The target was the baseplate assembly protein GpJ, from Pseudomonadota.

Target sequence: MVENALNSENVRPVADRLTVRSAEIIPYRVEATIFLYPGPEAEPVMAAAKASLQKYIASQTRLGRDIRRSAIFAALHVEGVQRVELASPLADVVLNKTQAASCTQWSVTNGGTDE

Starting minibinder sequence: SAEEKELNALFGRVFGNAAEFEDNAKGMSKAEQKKALREILATVVEYIKLAKKIGLEKDARSMKKEMAGYFNSYAEEYNLDDFKKEQKKVLREN

Here is the predicted structure of the unmutated complex.
């Protein structure tokens, strides 16, 4: 959920203009677990995966930019990552031209090695 | 191992091509959409077979589950009924 204090100030002093002009903000969350190949230290791999995900999230803040599970898998699959399990979003967030997605929380958990 | 590196490359190709399809699909004809999805499906099958060959059964199941949903969703969105049937058969058999 988006922080209401800031959004309230942005939304309503003139809202009787049937403000289909304002983007509708569609919240979503990313919850992922990544599993690593044995070997290199996990910390650099985890940091790289998180940075890549944050870059994807930032790139998708434009109107009509869908949030796709496949793109999140691609973003998290940095060197050292064996497998990704994506718990959220449960489905793609498909947007029209007047909607924008806003990630309200993300987490990337180290699942360890499957071996 | 060389197989683990190959599996990793296949994973990247699956999801990279899947994301690229999402970005470009609305500008494609149905024939182009099916061709792109079939290429992704072929890569998924390569991944599943290699993962099973080297004992990574969880990885194979996870890829199958995720991509079954992906193919189903896009076949429905673009009304690709023959591909929808095709991908279900292919994934069931692998």
């Amino acid at each position: 959920m988006v922080e209401n204090a800031l959004n309230s100030e942005n939304v309503r002093p003139v809202a009787d203009r049937l403000t289909v002009r304002s983007a509708e903000i569609i919240p979503y969350r990313v919850e992922a677990t990544i599993f690593l190949y044995p070997g290199p230290e996990a910390e650099p791999v985890m940091a790289a995966a998180k940075a890549s995900l944050q870059k994807y999230i930032a790139s998708q803040t434009r109107l009509g930019r869908d949030i796709r599970r496949s793109a999140i898998f691609a973003a998290l699959h940095v060197e050292g990552v064996q497998r990704v399990e994506l718990a959220s979003p449960l489905a793609d967030v498909v947007l029209n031209k007047t909607q924008a997605a806003s990630c309200t929380q993300w987490s990337v958990t180290n699942g360890g090695t499957d071996e | 191992s060389a197989e683990e590196k190959e599996l990793n490359a296949l994973f990247g190709r699956v999801f990279g091509n899947a994301a690229e399809f999402e970005d470009n699909a609305k500008g494609m004809s149905k024939a182009e959409q099916k061709k792109a999805l079939r290429e992704i499906l072929a890569t998924v099958v390569e991944y599943i077979k290699l993962a099973k060959k080297i004992g990574l059964e969880k990885d194979a199941r996870s890829m199958k589950k995720e991509m079954a949903g992906y193919f189903n969703s896009y076949a429905e969105e673009y009304n690709l009924d023959d591909f929808k049937k095709e991908q279900k058969k292919v994934l069931r058999e692998n």

Every structure and every change in binding described here was predicted by computer, and none was measured at the bench.

## Candidate 1: L56K

We began in a loop of the binder, where Leu56 only grazed the target's Gln82, and the edit was L56K. This was predicted to boost binding, so the candidate became the current lead. The new lysine formed a salt bridge with the target's Glu115. A long, positively charged side chain probably suited these polar surroundings better than a leucine with little to rest against.

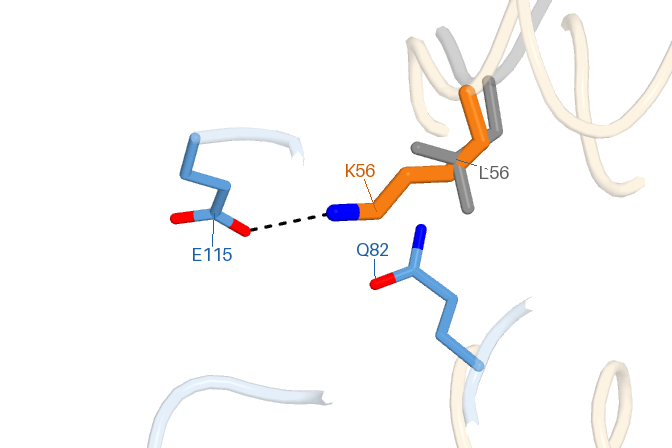
The L56K edit, with the old side chain in gray, the new one in orange, and the target's Gln82 and Glu115 in blue. Dashes in these pictures mark polar contacts in a single prediction; the discussion ignores those that don't recur across predictions.

## Candidate 2: F11Y

On the binder's first helix, Phe11 lay against the target's His77 and Val84, and F11Y added a hydroxyl to its ring. The candidate was predicted to bind far worse than the current lead. The tyrosine kept His77, touched the target's Arg83 and hydrogen-bonded to the backbone of Val84, while the binder's Asp59 stopped packing against Arg83. The new bond may not have repaid the cost of taking a hydroxyl out of water.

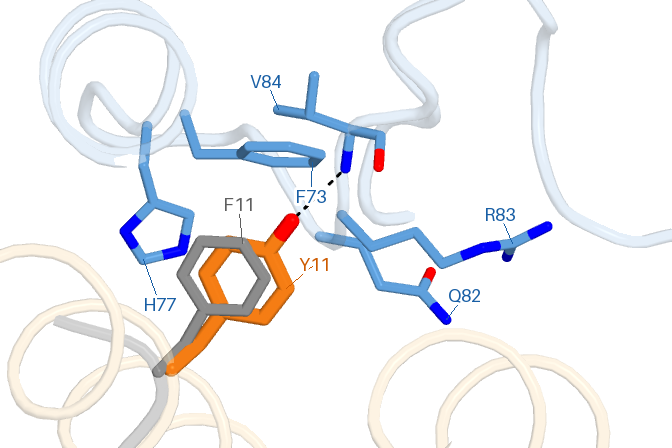
F11Y among the target's Phe73, His77, Gln82, Arg83 and Val84.

## Candidate 3: E57L

E57L took us to the binder's third helix, where Glu57 had no lasting contact with the target. The prediction was for better binding, and the edit joined L56K in the current lead. Leu57 made no lasting contact either, so the contacts did not explain the gain. Leucine favors helices and might have steadied this one, but that remained a guess.

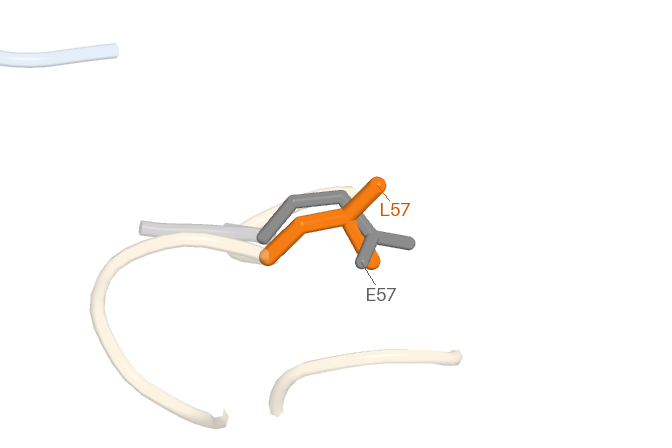
E57L, with no target residue near enough to be drawn.

## Candidate 4: D59L

Nearby, the binder's Asp59 lay against the target's Gln82, hydrogen-bonded to it, and formed a salt bridge with Arg83. D59L put in a hydrophobic side chain of similar shape, and was predicted to diminish binding sharply. Leu59 rested on Arg83 but made neither polar interaction. A greasy group seemed a poor match for this charged patch of the target.

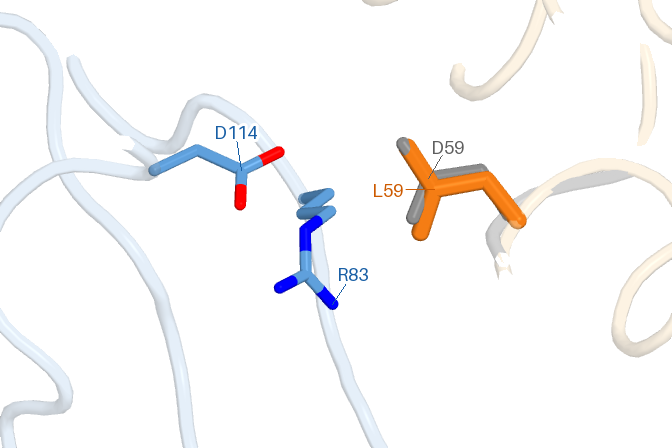
D59L beside the target's Arg83 and Asp114, with the old binder laid onto the new pose.

## Candidate 5: A18Y

Back on the first helix, the binder's Ala18 just brushed the target's Ser70. A18Y replaced its methyl group with a large aromatic side chain. Predicted binding was much worse, and the binder could not be placed on the target with confidence. That left us no new contacts to read, although a lack of room beside Ser70 was a plausible cause.

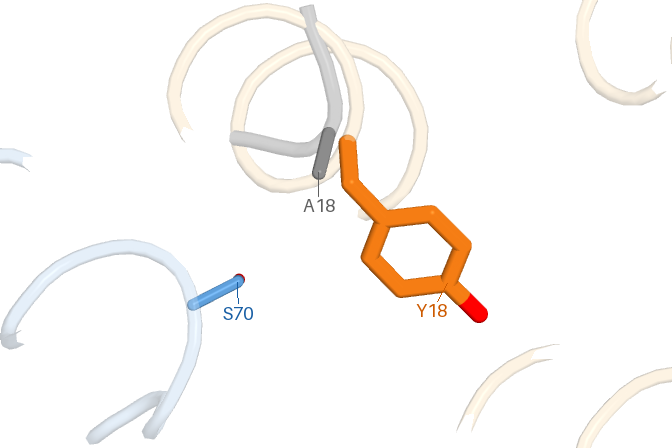
A18Y next to the target's Ser70.

## Candidate 6: F11W

F11W enlarged the ring of the binder's Phe11, which sat against the target's His77 and Val84. Compared with the current lead, this candidate was expected to bind far worse. Yet the tryptophan kept both partners and added the target's Phe73, and the binder's Glu4 settled against the target's Tyr37. The contacts alone did not account for the loss; perhaps the larger ring fitted the site awkwardly.

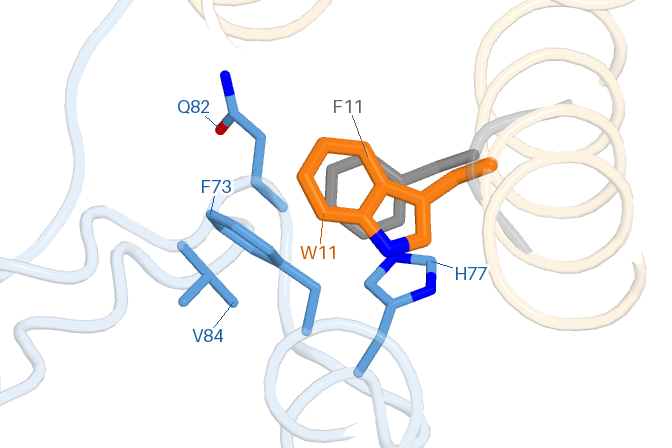
F11W with the target's Phe73, His77, Gln82 and Val84.

## Candidate 7: D59S

With D59S, a small, neutral, polar residue replaced the binder's Asp59, the partner of the target's Gln82 and Arg83. The edit was predicted to diminish binding greatly. Ser59 hydrogen-bonded to the target's Gln82 and Glu115, but the salt bridge to Arg83 was gone. Contacts also appeared elsewhere, including a salt bridge from the binder's Lys5 to the target's Glu79. The hydroxyl may have encouraged a different, less favorable network of polar contacts.

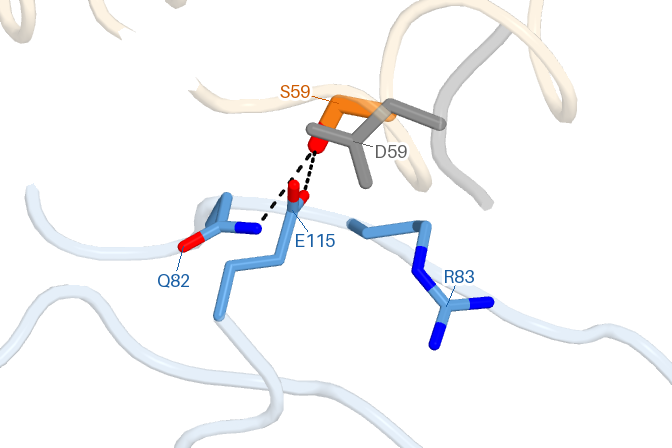
D59S with the target's Gln82, Arg83 and Glu115.

## Candidate 8: F15L

The binder's Phe15 lay across Ser70, Phe73 and Ala74 on a target helix. F15L kept the position hydrophobic while removing the ring. The candidate was predicted to bind much worse, and no reliable bound arrangement emerged. A likely reading was that the broad, flat ring covered this stretch of helix in a way that a smaller, branched side chain could not.

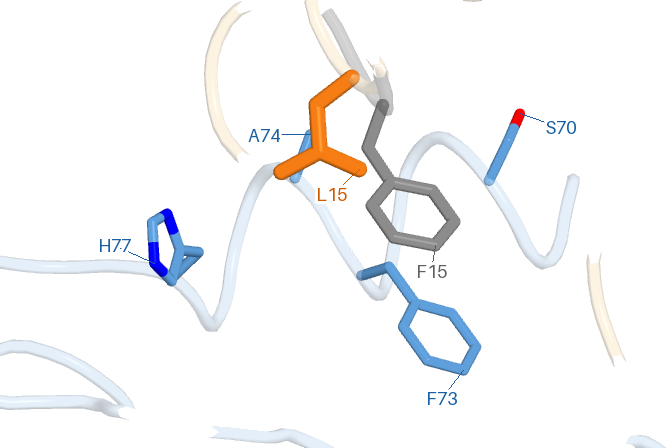
F15L laid onto the earlier design's pose, with the target's Ser70, Phe73, Ala74 and His77.

## Candidate 9: A18L

A18L placed a leucine where the binder's Ala18 lightly touched the target's Ser70. Predicted binding diminished steeply. Leu18 did pack against Ser70, and farther along the helix the binder's Asn8 gained hydrogen bonds to the target's backbone at Val78 and Val81. Taken with the tyrosine result, this suggested that position 18 needed to stay small for the helix to sit well.

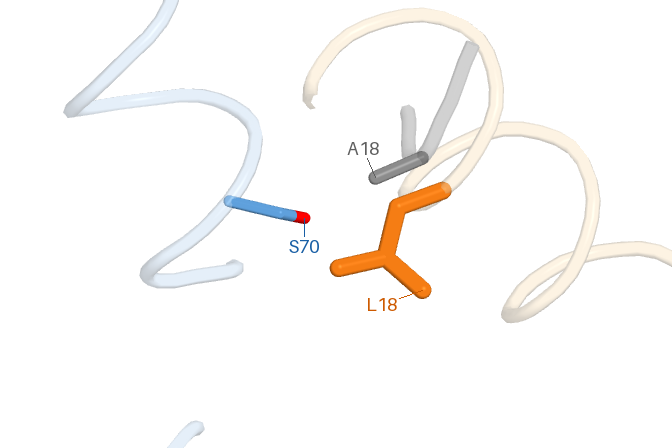
A18L beside the target's Ser70.

## Candidate 10: E22D

The binder's Glu22 packed and formed a salt bridge with the target's Arg68, hydrogen-bonded to Ser70, and sat near the like charge of Asp92. E22D shortened it by one carbon. This was predicted to boost binding, and the current lead now carried L56K, E57L and E22D. Asp22 lost the salt bridge but kept the packing and the hydrogen bond, and stayed near Asp92. The contacts offered no clear reason for the gain, though a less flexible side chain might have held Ser70 at lower cost.

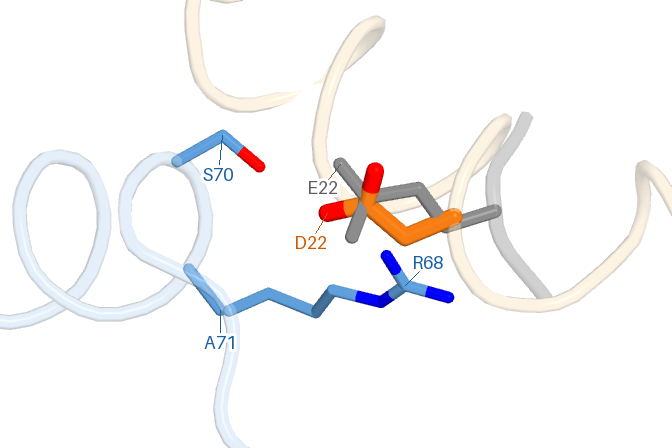
E22D with the target's Arg68, Ser70 and Ala71.

## Candidate 11: D59T

In the current lead, the binder's Asp59 still engaged the target's Gln82 and Arg83, and lay near the negative Asp114. With D59T, the candidate was predicted to bind worse. Thr59 hydrogen-bonded to the target's Glu115 instead, the binder shifted, and its Asn8 lost hold of the target's Tyr37 and His77. As with serine, a hydroxyl here may have drawn the binder toward a poorer arrangement.

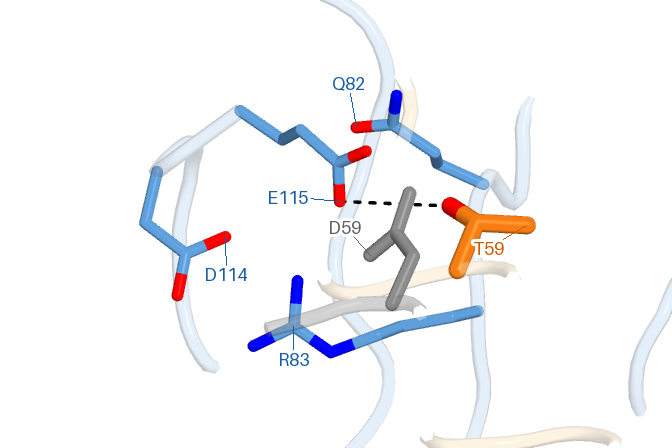
D59T among the target's Gln82, Arg83, Asp114 and Glu115.

## Candidate 12: K26A

K26A trimmed the binder's Lys26, a first-helix residue with no persistent target contact. Predicted binding was essentially unchanged, and the current lead kept its lysine. The alanine found no partner either, so this position probably mattered little to the interface.

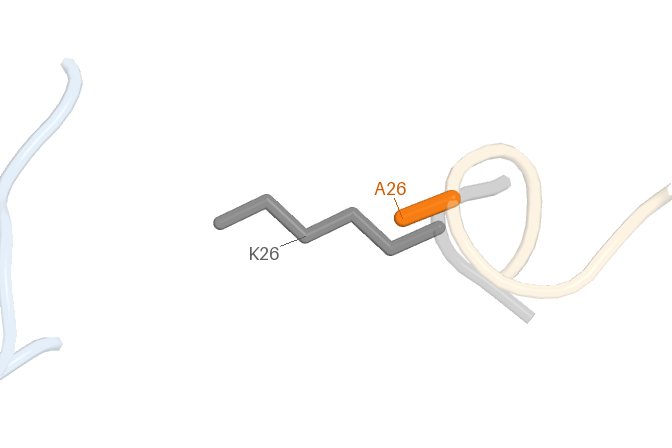
K26A, with no target residue close enough to show.

## Candidate 13: D59G

D59G removed the side chain of the binder's Asp59 altogether, and with it the links to the target's Gln82 and Arg83. The candidate was predicted to bind about as well as the current lead, which stayed in place. Gly59 only skimmed the target's Arg83 and Asp114, while the binder's Lys56 gained a hydrogen bond to the backbone of Asp114. So the salt bridge appeared dispensable. Glycine may have offset its loss by easing repulsion from Asp114 without introducing an ill-suited side chain.

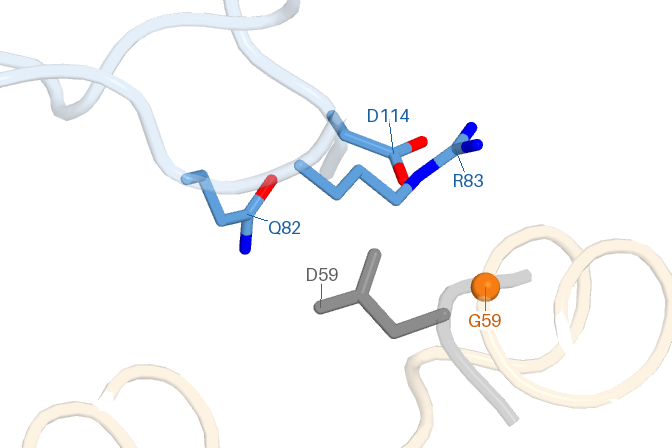
D59G near the target's Gln82, Arg83 and Asp114.

## Candidate 14: F11R

By now the binder's Phe11 touched the target's His77, Arg83 and Val84, and F11R exchanged its ring for a flexible, positive side chain. The edit was predicted to diminish binding severely. Arg11 kept His77 and hydrogen-bonded both to it and to the target's backbone at Val81 and Gln82, but no longer packed against Arg83 or Val84. Alongside tyrosine and tryptophan, this pointed to a site that preferred a nonpolar ring of phenylalanine's size.

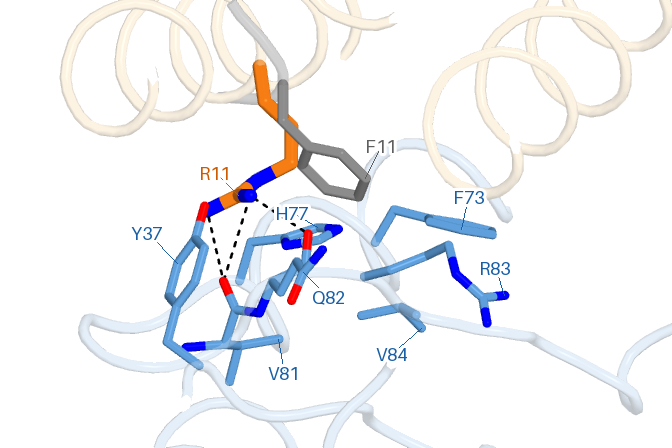
F11R with the target's Tyr37, Phe73, His77, Val81, Gln82, Arg83 and Val84.

## Candidate 15: E66K

On the third helix, the binder's Glu66 formed a salt bridge with the target's Arg69 and leaned on Phe73. E66K reversed its charge, and far worse binding was predicted. The lysine kept Phe73 but turned to the target's Glu85 and the backbone of Val84, while the binder's Phe11 lost contact with Arg83 and Val84. A salt bridge to Glu85 apparently could not make up for losing Arg69 and disturbing the nearby packing.

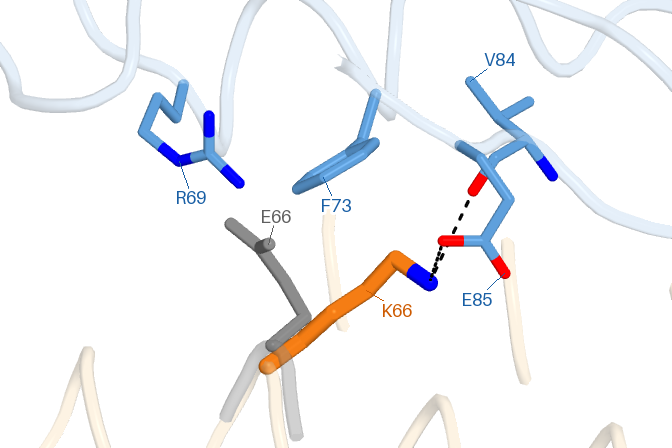
E66K with the target's Arg69, Phe73, Val84 and Glu85.

## Candidate 16: E66L

E66L put an uncharged residue in place of the same binder glutamate, next to the target's Arg69 and Phe73. This candidate too was predicted to bind much worse. Leu66 nestled against the target's Arg69, Ser70 and Phe73, but made no salt bridge, and the binder's Phe11 again lost Arg83 and Val84. Both edits suggested that pairing with Arg69 helped keep the wider interface aligned.

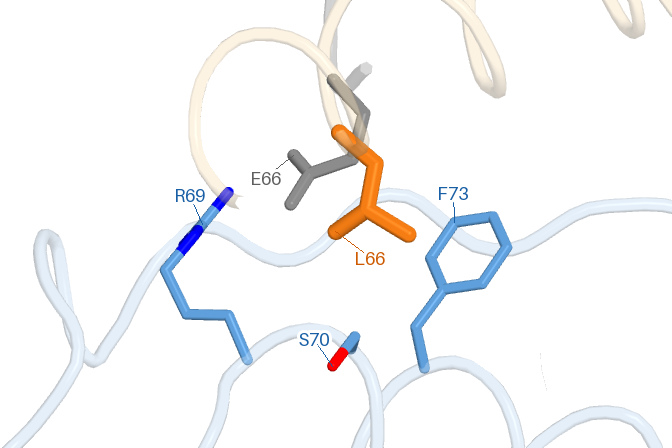
E66L against the target's Arg69, Ser70 and Phe73.

## Candidate 17: K56Y

K56Y returned us to the binder's loop, where Lys56 in the current lead made only a glancing contact with the target's Gln82. Predicted binding held level, so the lysine stayed. Tyr56 packed against Gln82, perhaps a fair exchange now that the earlier salt bridge to Glu115 was no longer seen. Lysine and tyrosine both offer reach and a polar tip, which may have mattered more here than charge.

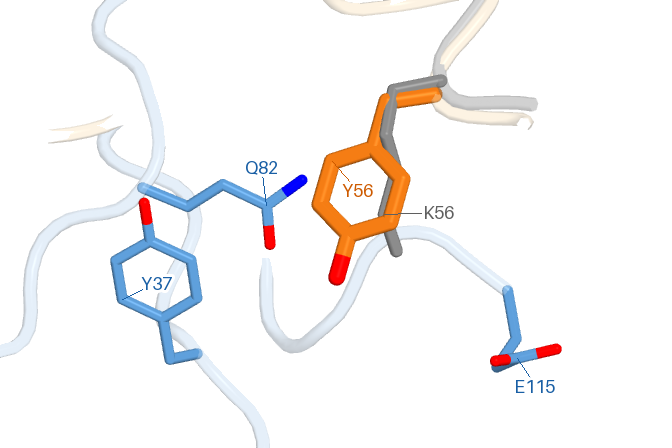
K56Y with the target's Tyr37, Gln82 and Glu115.

## Candidate 18: G12Q

The binder's Gly12, on the first helix, scarcely met the target's His77, and G12Q gave it a long polar side chain. Binding was predicted to diminish greatly. Gln12 hydrogen-bonded to both the side chain and the backbone of His77, but the neighboring Phe11 lost its contact with the target's Arg83. The added bulk may have kept the helix from seating closely.

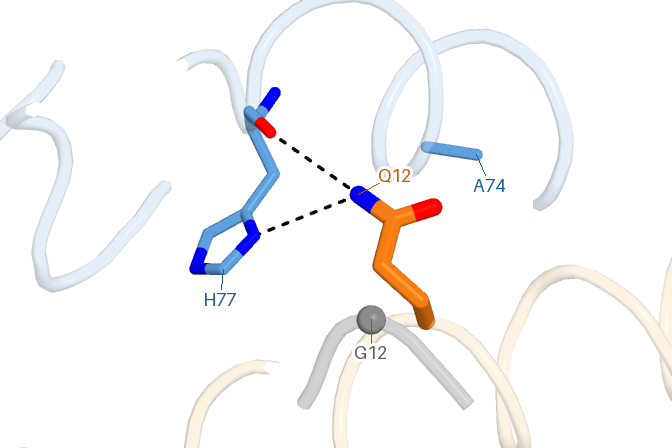
G12Q beside the target's Ala74 and His77.

## The resulting design

The best design overall was candidate 10, which combined L56K, E57L and E22D and was predicted to bind far better than the starting minibinder.

Its sequence: SAEEKELNALFGRVFGNAAEFDDNAKGMSKAEQKKALREILATVVEYIKLAKKIGKLKDARSMKKEMAGYFNSYAEEYNLDDFKKEQKKVLREN

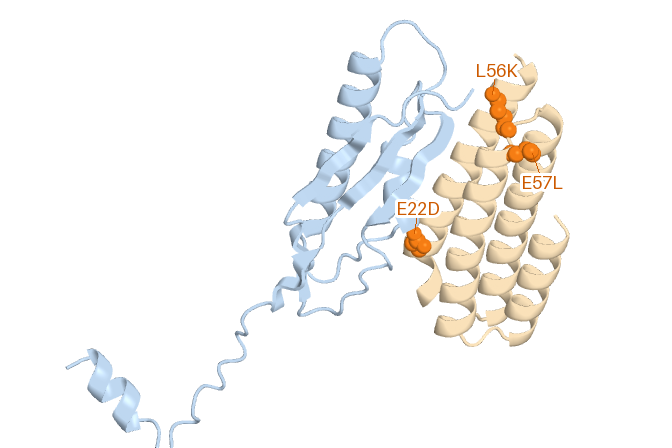
The whole final complex, with the target in pale blue, the binder in pale orange, and the side chains that differ from the start as orange spheres.

So what did GpJ want from a binder? The predictions favored phenylalanine at binder position 11, against the target's His77, Arg83 and Val84, and at 15, across Ser70, Phe73 and Ala74. Next to these they favored small residues, glycine at 12 and alanine at 18.

Around that center, they favored glutamate at 66, paired with the target's Arg69, and the shorter aspartate at 22, by Arg68 and Ser70. Position 59 did best with an aspartate facing Gln82 and Arg83, or with no side chain at all. Lysine or tyrosine served at 56, and leucine was preferred at 57 despite making no lasting contact. The binder's Asn8 and Tyr74 supplied further hydrogen bonds, but were never varied.

The predictions argued against added bulk at 12 or 18, replacing either phenylalanine, removing the negative charge at 66, and leucine or a small hydroxyl side chain at 59, even where such edits created new contacts.